Antibody substitutions against a phage portal protein

The target is a phage portal protein from Paenibacillus, possibly a single domain of it: MATTDDGRPKKTATYAEYLVQTALKILNTERFQYVVYDADIGVERSEWANWEDVEIKRDIEEALTAHAEISQAEVLSMERDGQNMYLKIKLTGLAGEAELKEAIEL

The starting antibody Fv, with its heavy and light chains each numbered sequentially, is: VH: QVQLQESGPGLVKPSQTLSLTCSFSGFSLSNSRDGVGWIRQPSGKGLEWLAHIYSGRPNRYNPSLKSRLTISKDTSKNQVSLKITSVTAADTAVYFCAHSYSVAFRLAYWGQGTLVTVSS VL: DIQMTQSTSSLSASVGDRVTITCRASQSISGYLNWYQQKPGKAVKLLIYYANKLQSGVPSRFSGSGSGTDYTLTISSLQQEDFATYFCQQDFGKSATFGQGTKLEIK

Structure prediction before any mutation:
């Protein structure tokens, strides 16, 4: 993790860590929850239990690439195990790449 | 079962605004999973996507036509409307509306289409 | 904008033939490719989505394959009712574009 206690990136954070941190914030933002956010911000995570995997993949990829720093996002794998979904996501930013692995409770 | 029906004016004069309505059943635009798109086809030619509307996501428009297009919905009537301003003969086509899931432009169910002719 | 090319505009085949129709994207579309069937005067039908997933109610003789920029629709044993125009369409990103169509004529 590469943030200060107030959520700002530390001076020594790698670009890859910055991309991962940015992507995690987007994935943890429920789309349409906050009136000050653009309608493109975040994902419809509350709906995913009823969506097919390709729809969830599309929601993630669209939300990530809405951020100016993320030029490409590809969900490499999605694996369901009970109430959890395990994601592996390739992130391409303006200055480098990163891979995000995240477990989501549905 | 999803069904969609287009309605339009049939004949429109050049420079006027073309207004189309899509009436549908079997889904609602009150949830984020469902959307409606408009597609057109000039006689003997291919398909051209025009616009898309969802429950709470931004409207999407074909970039080459965006300045002339407005898509809107009436969720309580299960209707979507498309307006195309400043029409010319190039806008003569069959106009279809179609259902899509989620944010994808996977157009699962289509209407039969309605012919609009732009002629003086 | 992503251009979709169907290099064959028209193709003739006989009932029982295996038919392939090809589609090429101007850039990788990561499998976000759909196939449609259009018969004159009829509603367009979705056949295949996400390159290889069969839409509900579509006969199993239809299949799709491909990745990156190159995609195919296959009809394993052509039936009389399969004469139609077939369109590919990308849904990668925030817009959609269609190929120009391939008309399949039954001999």

All structures and binding outcomes here are computed predictions, and none is measured.

Problem: What is the binding verdict on heavy R33Q, in CDR-H1?

Solution: Unfavorable, with weaker predicted binding. Heavy R33 lies against target W51 and forms a salt bridge with target E55. Glutamine is shorter and uncharged, and the mutant cannot be placed reliably on the target, so the lost charge pair is a plausible cause. The starting antibody remains the working design.

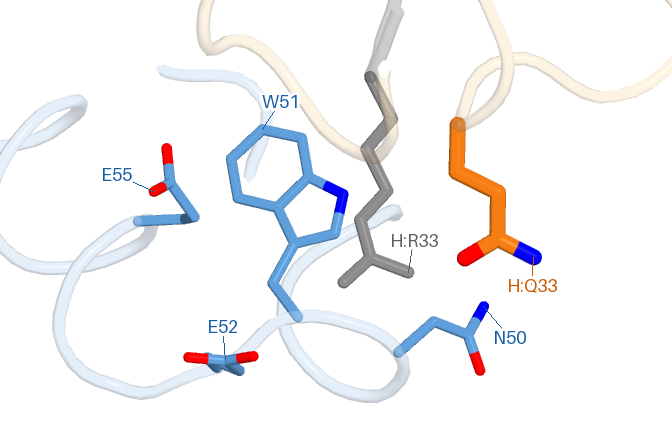
Heavy R33Q near target W51 and E55, with the old side chain gray, the new one orange and target residues blue. The close-ups each come from a single predicted structure, whose polar contacts are dashed; the text goes by what most predictions agree on, which may be fewer bonds.

Problem: Does light Y32Q, in CDR-L1, outperform the working design at binding?

Solution: No, it is predicted to underperform by a wide margin. Light Y32 rests on R58 and hydrogen-bonds to E61, both on a target helix. Glutamine can form hydrogen bonds but lacks a flat ring to lay against arginine, which may be why no dependable binding arrangement emerges. The tyrosine stays.

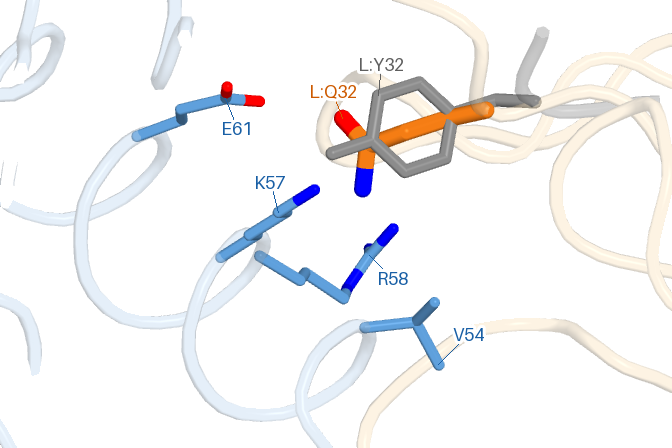
Light Y32Q beside target V54, K57, R58 and E61.

Problem: Label heavy G56R, in CDR-H2, as gain, loss or neutral for binding.

Solution: A predicted gain. Glycine only grazes target F32 and A39, whereas arginine settles against F32, probably helping by covering that aromatic loop residue. Elsewhere, light S30 gains packing and a hydrogen bond with target E74, while heavy S32, S102 and R106 lose interactions with target E44, E55 and E52, respectively. This mutant becomes the working design.

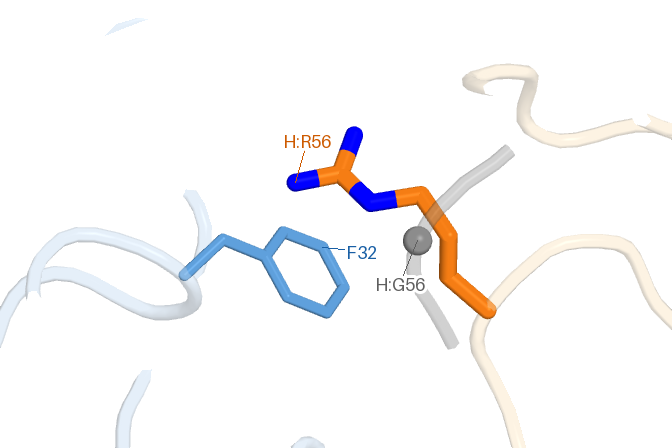
Heavy G56R beside target F32.

Problem: Predict the effect of light Y32R on complex formation.

Solution: Complex formation is predicted to be strongly disfavored. In the working design, the tyrosine lies across target K57, R58 and E61 and hydrogen-bonds to E61. The mutant has no trustworthy placement. Arginine could in principle pair with E61, but it removes the ring and brings positive charge toward two basic residues, both likely drawbacks. It is discarded.

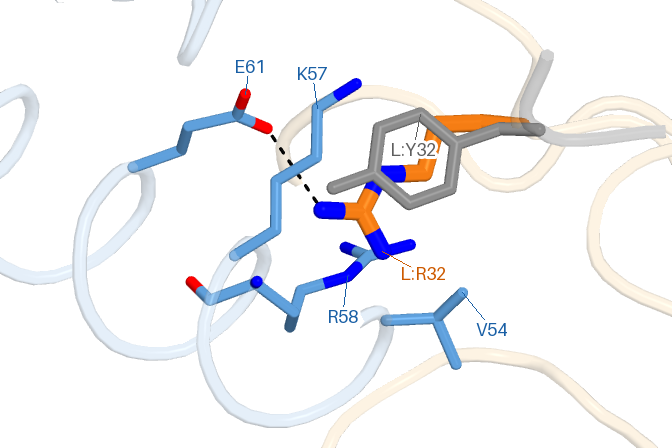
Light Y32R with target K57, R58 and E61.

Problem: What is the binding verdict on heavy R56N?

Solution: Unfavorable, as binding is expected to weaken. Asparagine still sits against target F32, though its shorter side chain may cover the ring less well. Light S30 loses its hydrogen bond to target E74, and heavy R106 regains its salt bridge to target E52. These mixed changes do not settle the cause. Heavy R56 is kept.

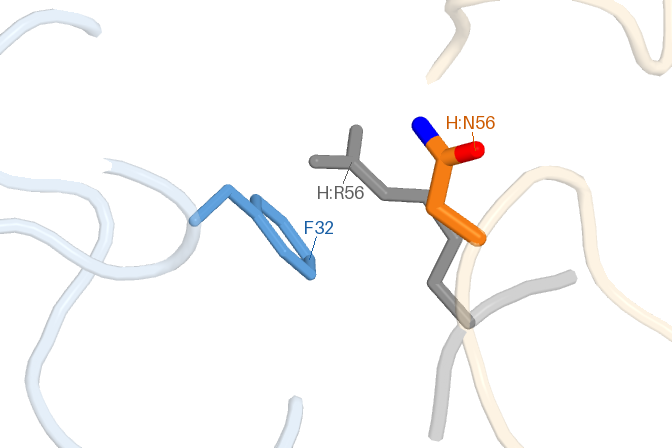
Heavy R56N beside target F32.

Problem: Does light F92D, in CDR-L3, outperform the working design?

Solution: No, its modelled binding is weaker. Phenylalanine brushes target R58 and Q72, while aspartate brushes only R58 and forms no salt bridge with it. Heavy P58 loses its packing against target D40, and light S30 its hold on target E74, although heavy R106 pairs with target E52. The cost may therefore be indirect. The substitution is dropped.

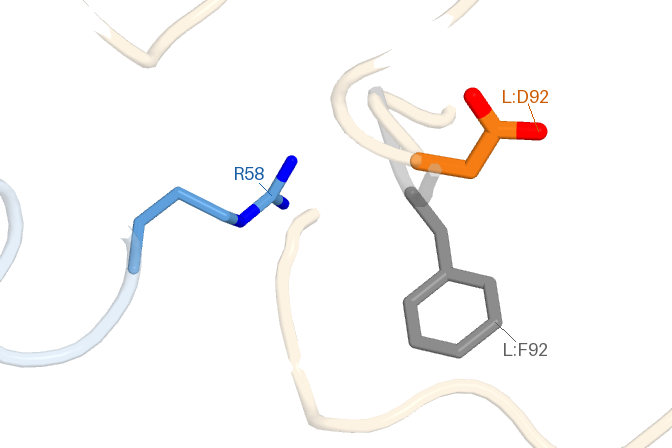
Light F92D near target R58, with the old binder laid onto the new pose.

Problem: Label the combination of heavy R56N, heavy V103P and light K94G as gain, loss or neutral.

Solution: A large predicted loss. The antibody shifts, and heavy position 56 leaves target F32. In CDR-H3, heavy V103 lies against target R58 and E62, whereas proline meets W51, E55 and R58. Light K94 has no lasting contact, and glycine there only skims target E62.

Heavy R57 loses its packing against target R31 and its salt bridges to D59 and E62, while heavy R106 approaches the like charge of target R58. New contacts from heavy P58 to target F32 and heavy R60 to target D40 apparently cannot compensate. No single substitution can be blamed for the size of the loss, and none is kept.

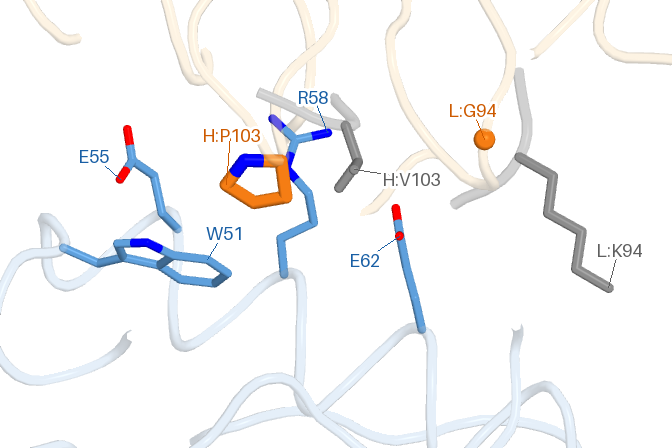
Heavy V103P and light K94G with target W51, E55, R58 and E62.

Problem: Predict the effect of heavy V103S on complex formation.

Solution: It is predicted to leave complex formation about the same. Valine's packing against target R58 and E62 dwindles to a light touch with serine. Light S30 lets go of target E74 and light Y32 loses packing against target E61, while heavy R106 gains a salt bridge to target E52. Either these changes balance or the lost contacts matter little. The working design keeps valine.

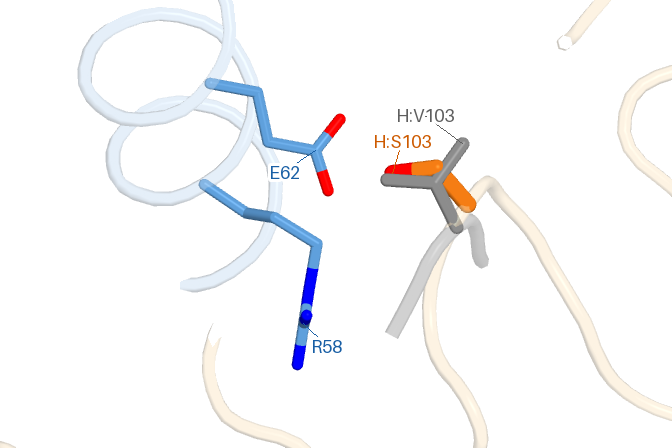
Heavy V103S beside target R58 and E62.

Problem: What is the binding verdict on heavy R106W, in CDR-H3?

Solution: Favorable, with stronger predicted binding. In the working design, this arginine makes only glancing contact with target E52, V54 and E55. Tryptophan presses against V54, suggesting that this spot on the helix rewards a broad nonpolar surface despite the acids nearby. Heavy W106 joins the working design.

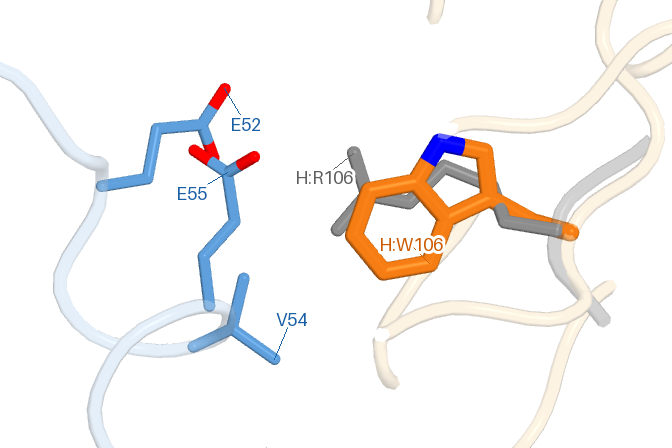
Heavy R106W with target E52, V54 and E55.

Problem: Does heavy L107F, in CDR-H3, outperform the working design?

Solution: No, it is predicted to underperform. Neither leucine nor phenylalanine holds a contact with the target, yet heavy R60 loses its salt bridge to target E62. The larger side chain may act through the antibody's internal packing, but the contacts do not show how. The working design is unchanged.

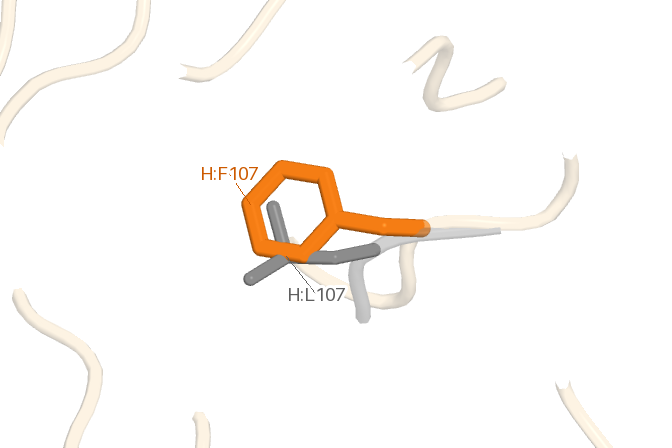
Heavy L107F, with no target residue close enough to draw.

Problem: Label the combination of heavy R33L, heavy R57Q and light Y50S as gain, loss or neutral.

Solution: A large loss in predicted binding. The substitutions remove the charges that pair heavy R33 with target E55 and heavy R57 with target E44, D59 and E62. They also remove the CDR-L2 ring that covers target V54 and K57. Losing so much complementarity probably explains why no convincing complex emerges, though the individual effects cannot be separated. The mutant is set aside.

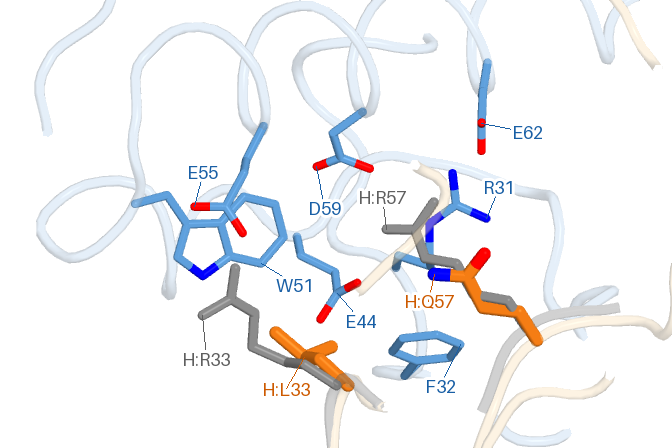
Heavy R57Q and R33L, laid onto the earlier design's pose, with target R31, E44, W51, E55, D59 and E62.

Problem: Predict the joint effect of heavy F105P, heavy L107F and light F92Y on complex formation.

Solution: Complex formation is predicted to be favored. Heavy F105 has no stable target contact, but proline there meets target R58. Light Y92, with its added hydroxyl, turns a faint touch on target Q72 into a hydrogen bond. Heavy position 107 stays out of contact.

Heavy A104 also gains packing against target E55, while hydrogen bonds from light S30 to target K57 and from the light G93 backbone to target R58 disappear. The credit belongs to the set, and heavy L107F, unfavorable alone, may be either helpful or merely tolerated here. All three enter the working design.

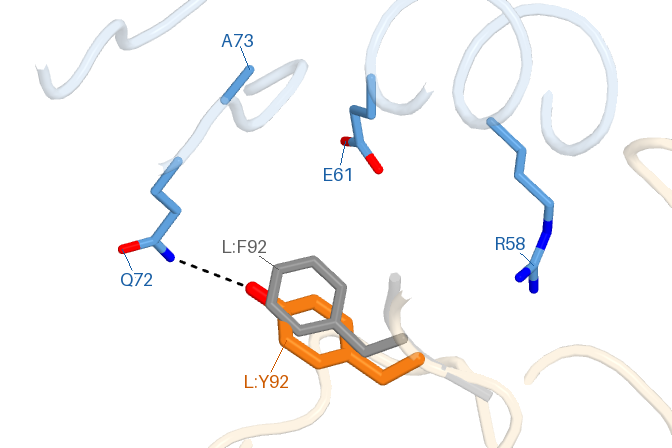
Light F92Y with target R58, E61, Q72 and A73.

Problem: What is the binding verdict on the reversion heavy W106R?

Solution: Unfavorable, with weaker computed binding. Packing against target V54 gives way to a salt bridge with target E55. Heavy S102, heavy A104 and light Y50 gain interactions with target E55, R58 and K57, respectively, but heavy V103 loses its packing against target E55 and D59 and its backbone hydrogen bond to R58. Tryptophan seems to seat the loop better than the charge pair does, and it stays.

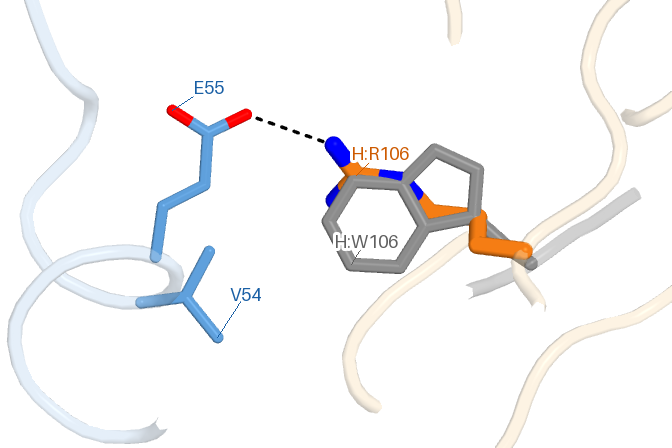
Heavy W106R beside target V54 and E55.

Problem: Does light Y32E outperform the working design?

Solution: No, it is expected to bind far more weakly. The tyrosine spans target K57, R58 and E61, and the mutant finds no reliable position. Glutamate might attract the basic pair, but it could repel E61 and offers neither the ring nor the hydroxyl. Since neutral, positive and negative replacements all fare badly, tyrosine's shape and hydrogen bond probably matter more than charge. It is retained.

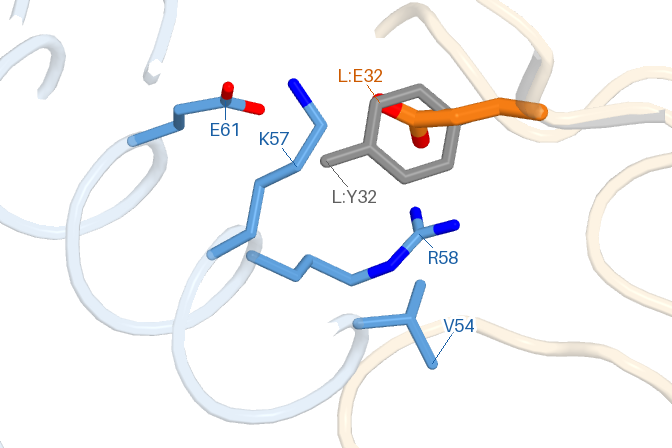
Light Y32E, laid onto the earlier design's pose, with target K57, R58 and E61.

Problem: Label light K94N, in CDR-L3, as gain, loss or neutral.

Solution: Neutral in the prediction. Neither lysine nor asparagine keeps a contact with the target, which fits a side chain that contributes little to the interface. The working design keeps lysine.

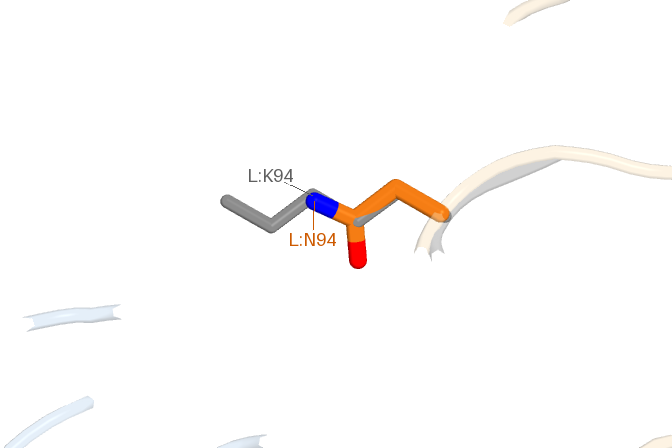
Light K94N, with no target residue near enough to show.

Problem: Predict the joint effect of heavy R33G, P58E and A104K on complex formation.

Solution: Complex formation is predicted to be strongly disfavored. Heavy position 33 gives up target W51 and E55 for a faint touch on F32. Heavy P58 rests against target D40, whereas glutamate, possibly repelled, holds no contact. Heavy K104 keeps alanine's contact with target E55 and adds W51.

The antibody shifts, so that heavy R56 leaves target F32 and heavy R57 trades target R31 and E44 for a salt bridge to D40. New hydrogen bonds from heavy N31 to the target F32 backbone and from heavy Y101 to target E44 appear insufficient. The loss cannot be assigned to one substitution, and all are rejected.

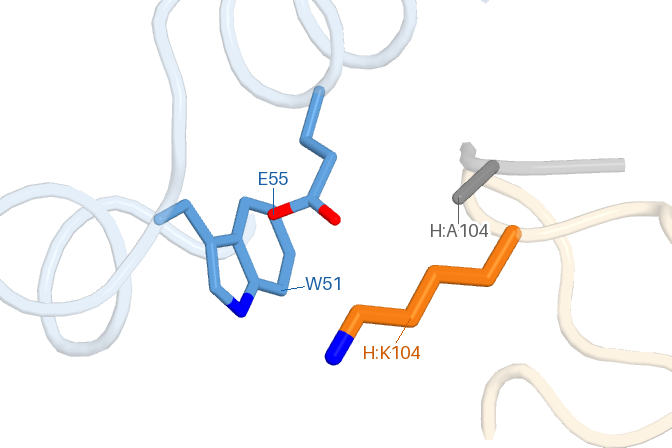
Heavy A104K beside target W51 and E55.

The best design overall carries heavy G56R, F105P, R106W and L107F with light F92Y. It is predicted to bind far better than the starting antibody, with moderate confidence in the modelled interface. Its sequence is: VH: QVQLQESGPGLVKPSQTLSLTCSFSGFSLSNSRDGVGWIRQPSGKGLEWLAHIYSRRPNRYNPSLKSRLTISKDTSKNQVSLKITSVTAADTAVYFCAHSYSVAPWFAYWGQGTLVTVSS VL: DIQMTQSTSSLSASVGDRVTITCRASQSISGYLNWYQQKPGKAVKLLIYYANKLQSGVPSRFSGSGSGTDYTLTISSLQQEDFATYFCQQDYGKSATFGQGTKLEIK

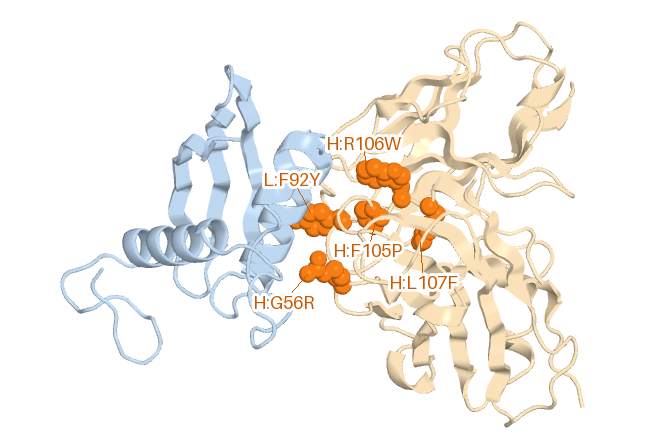
The whole final complex, with the target pale blue, the binder pale orange and side chains that differ from the start as orange spheres.

The predictions favor a binder that meets this target's acidic residues with arginines: heavy R33 at target E55, heavy R57 at target E44, D59 and E62, and heavy R60 at target E62. Another arginine, heavy R56, covers target F32 and does better than glycine or asparagine. Light D91 supplies the opposite charge for target R58. Of these positions, only heavy 33 and 56 are tested singly.

Along target V54, K57, R58 and E61, the predictions favor aromatic side chains, most clearly light Y32 and heavy W106, with light Y50 alongside. Compact residues at heavy 103 to 105 fit against the helix, and light Y49 and Y92 offer hydrogen bonds to target E52 and Q72. The changes to avoid are replacing light Y32 with a flexible polar or charged side chain, stripping the arginines from CDR-H1 and CDR-H2, and exchanging a ring at heavy 106 or light 92 for a charge merely because an opposite charge lies nearby.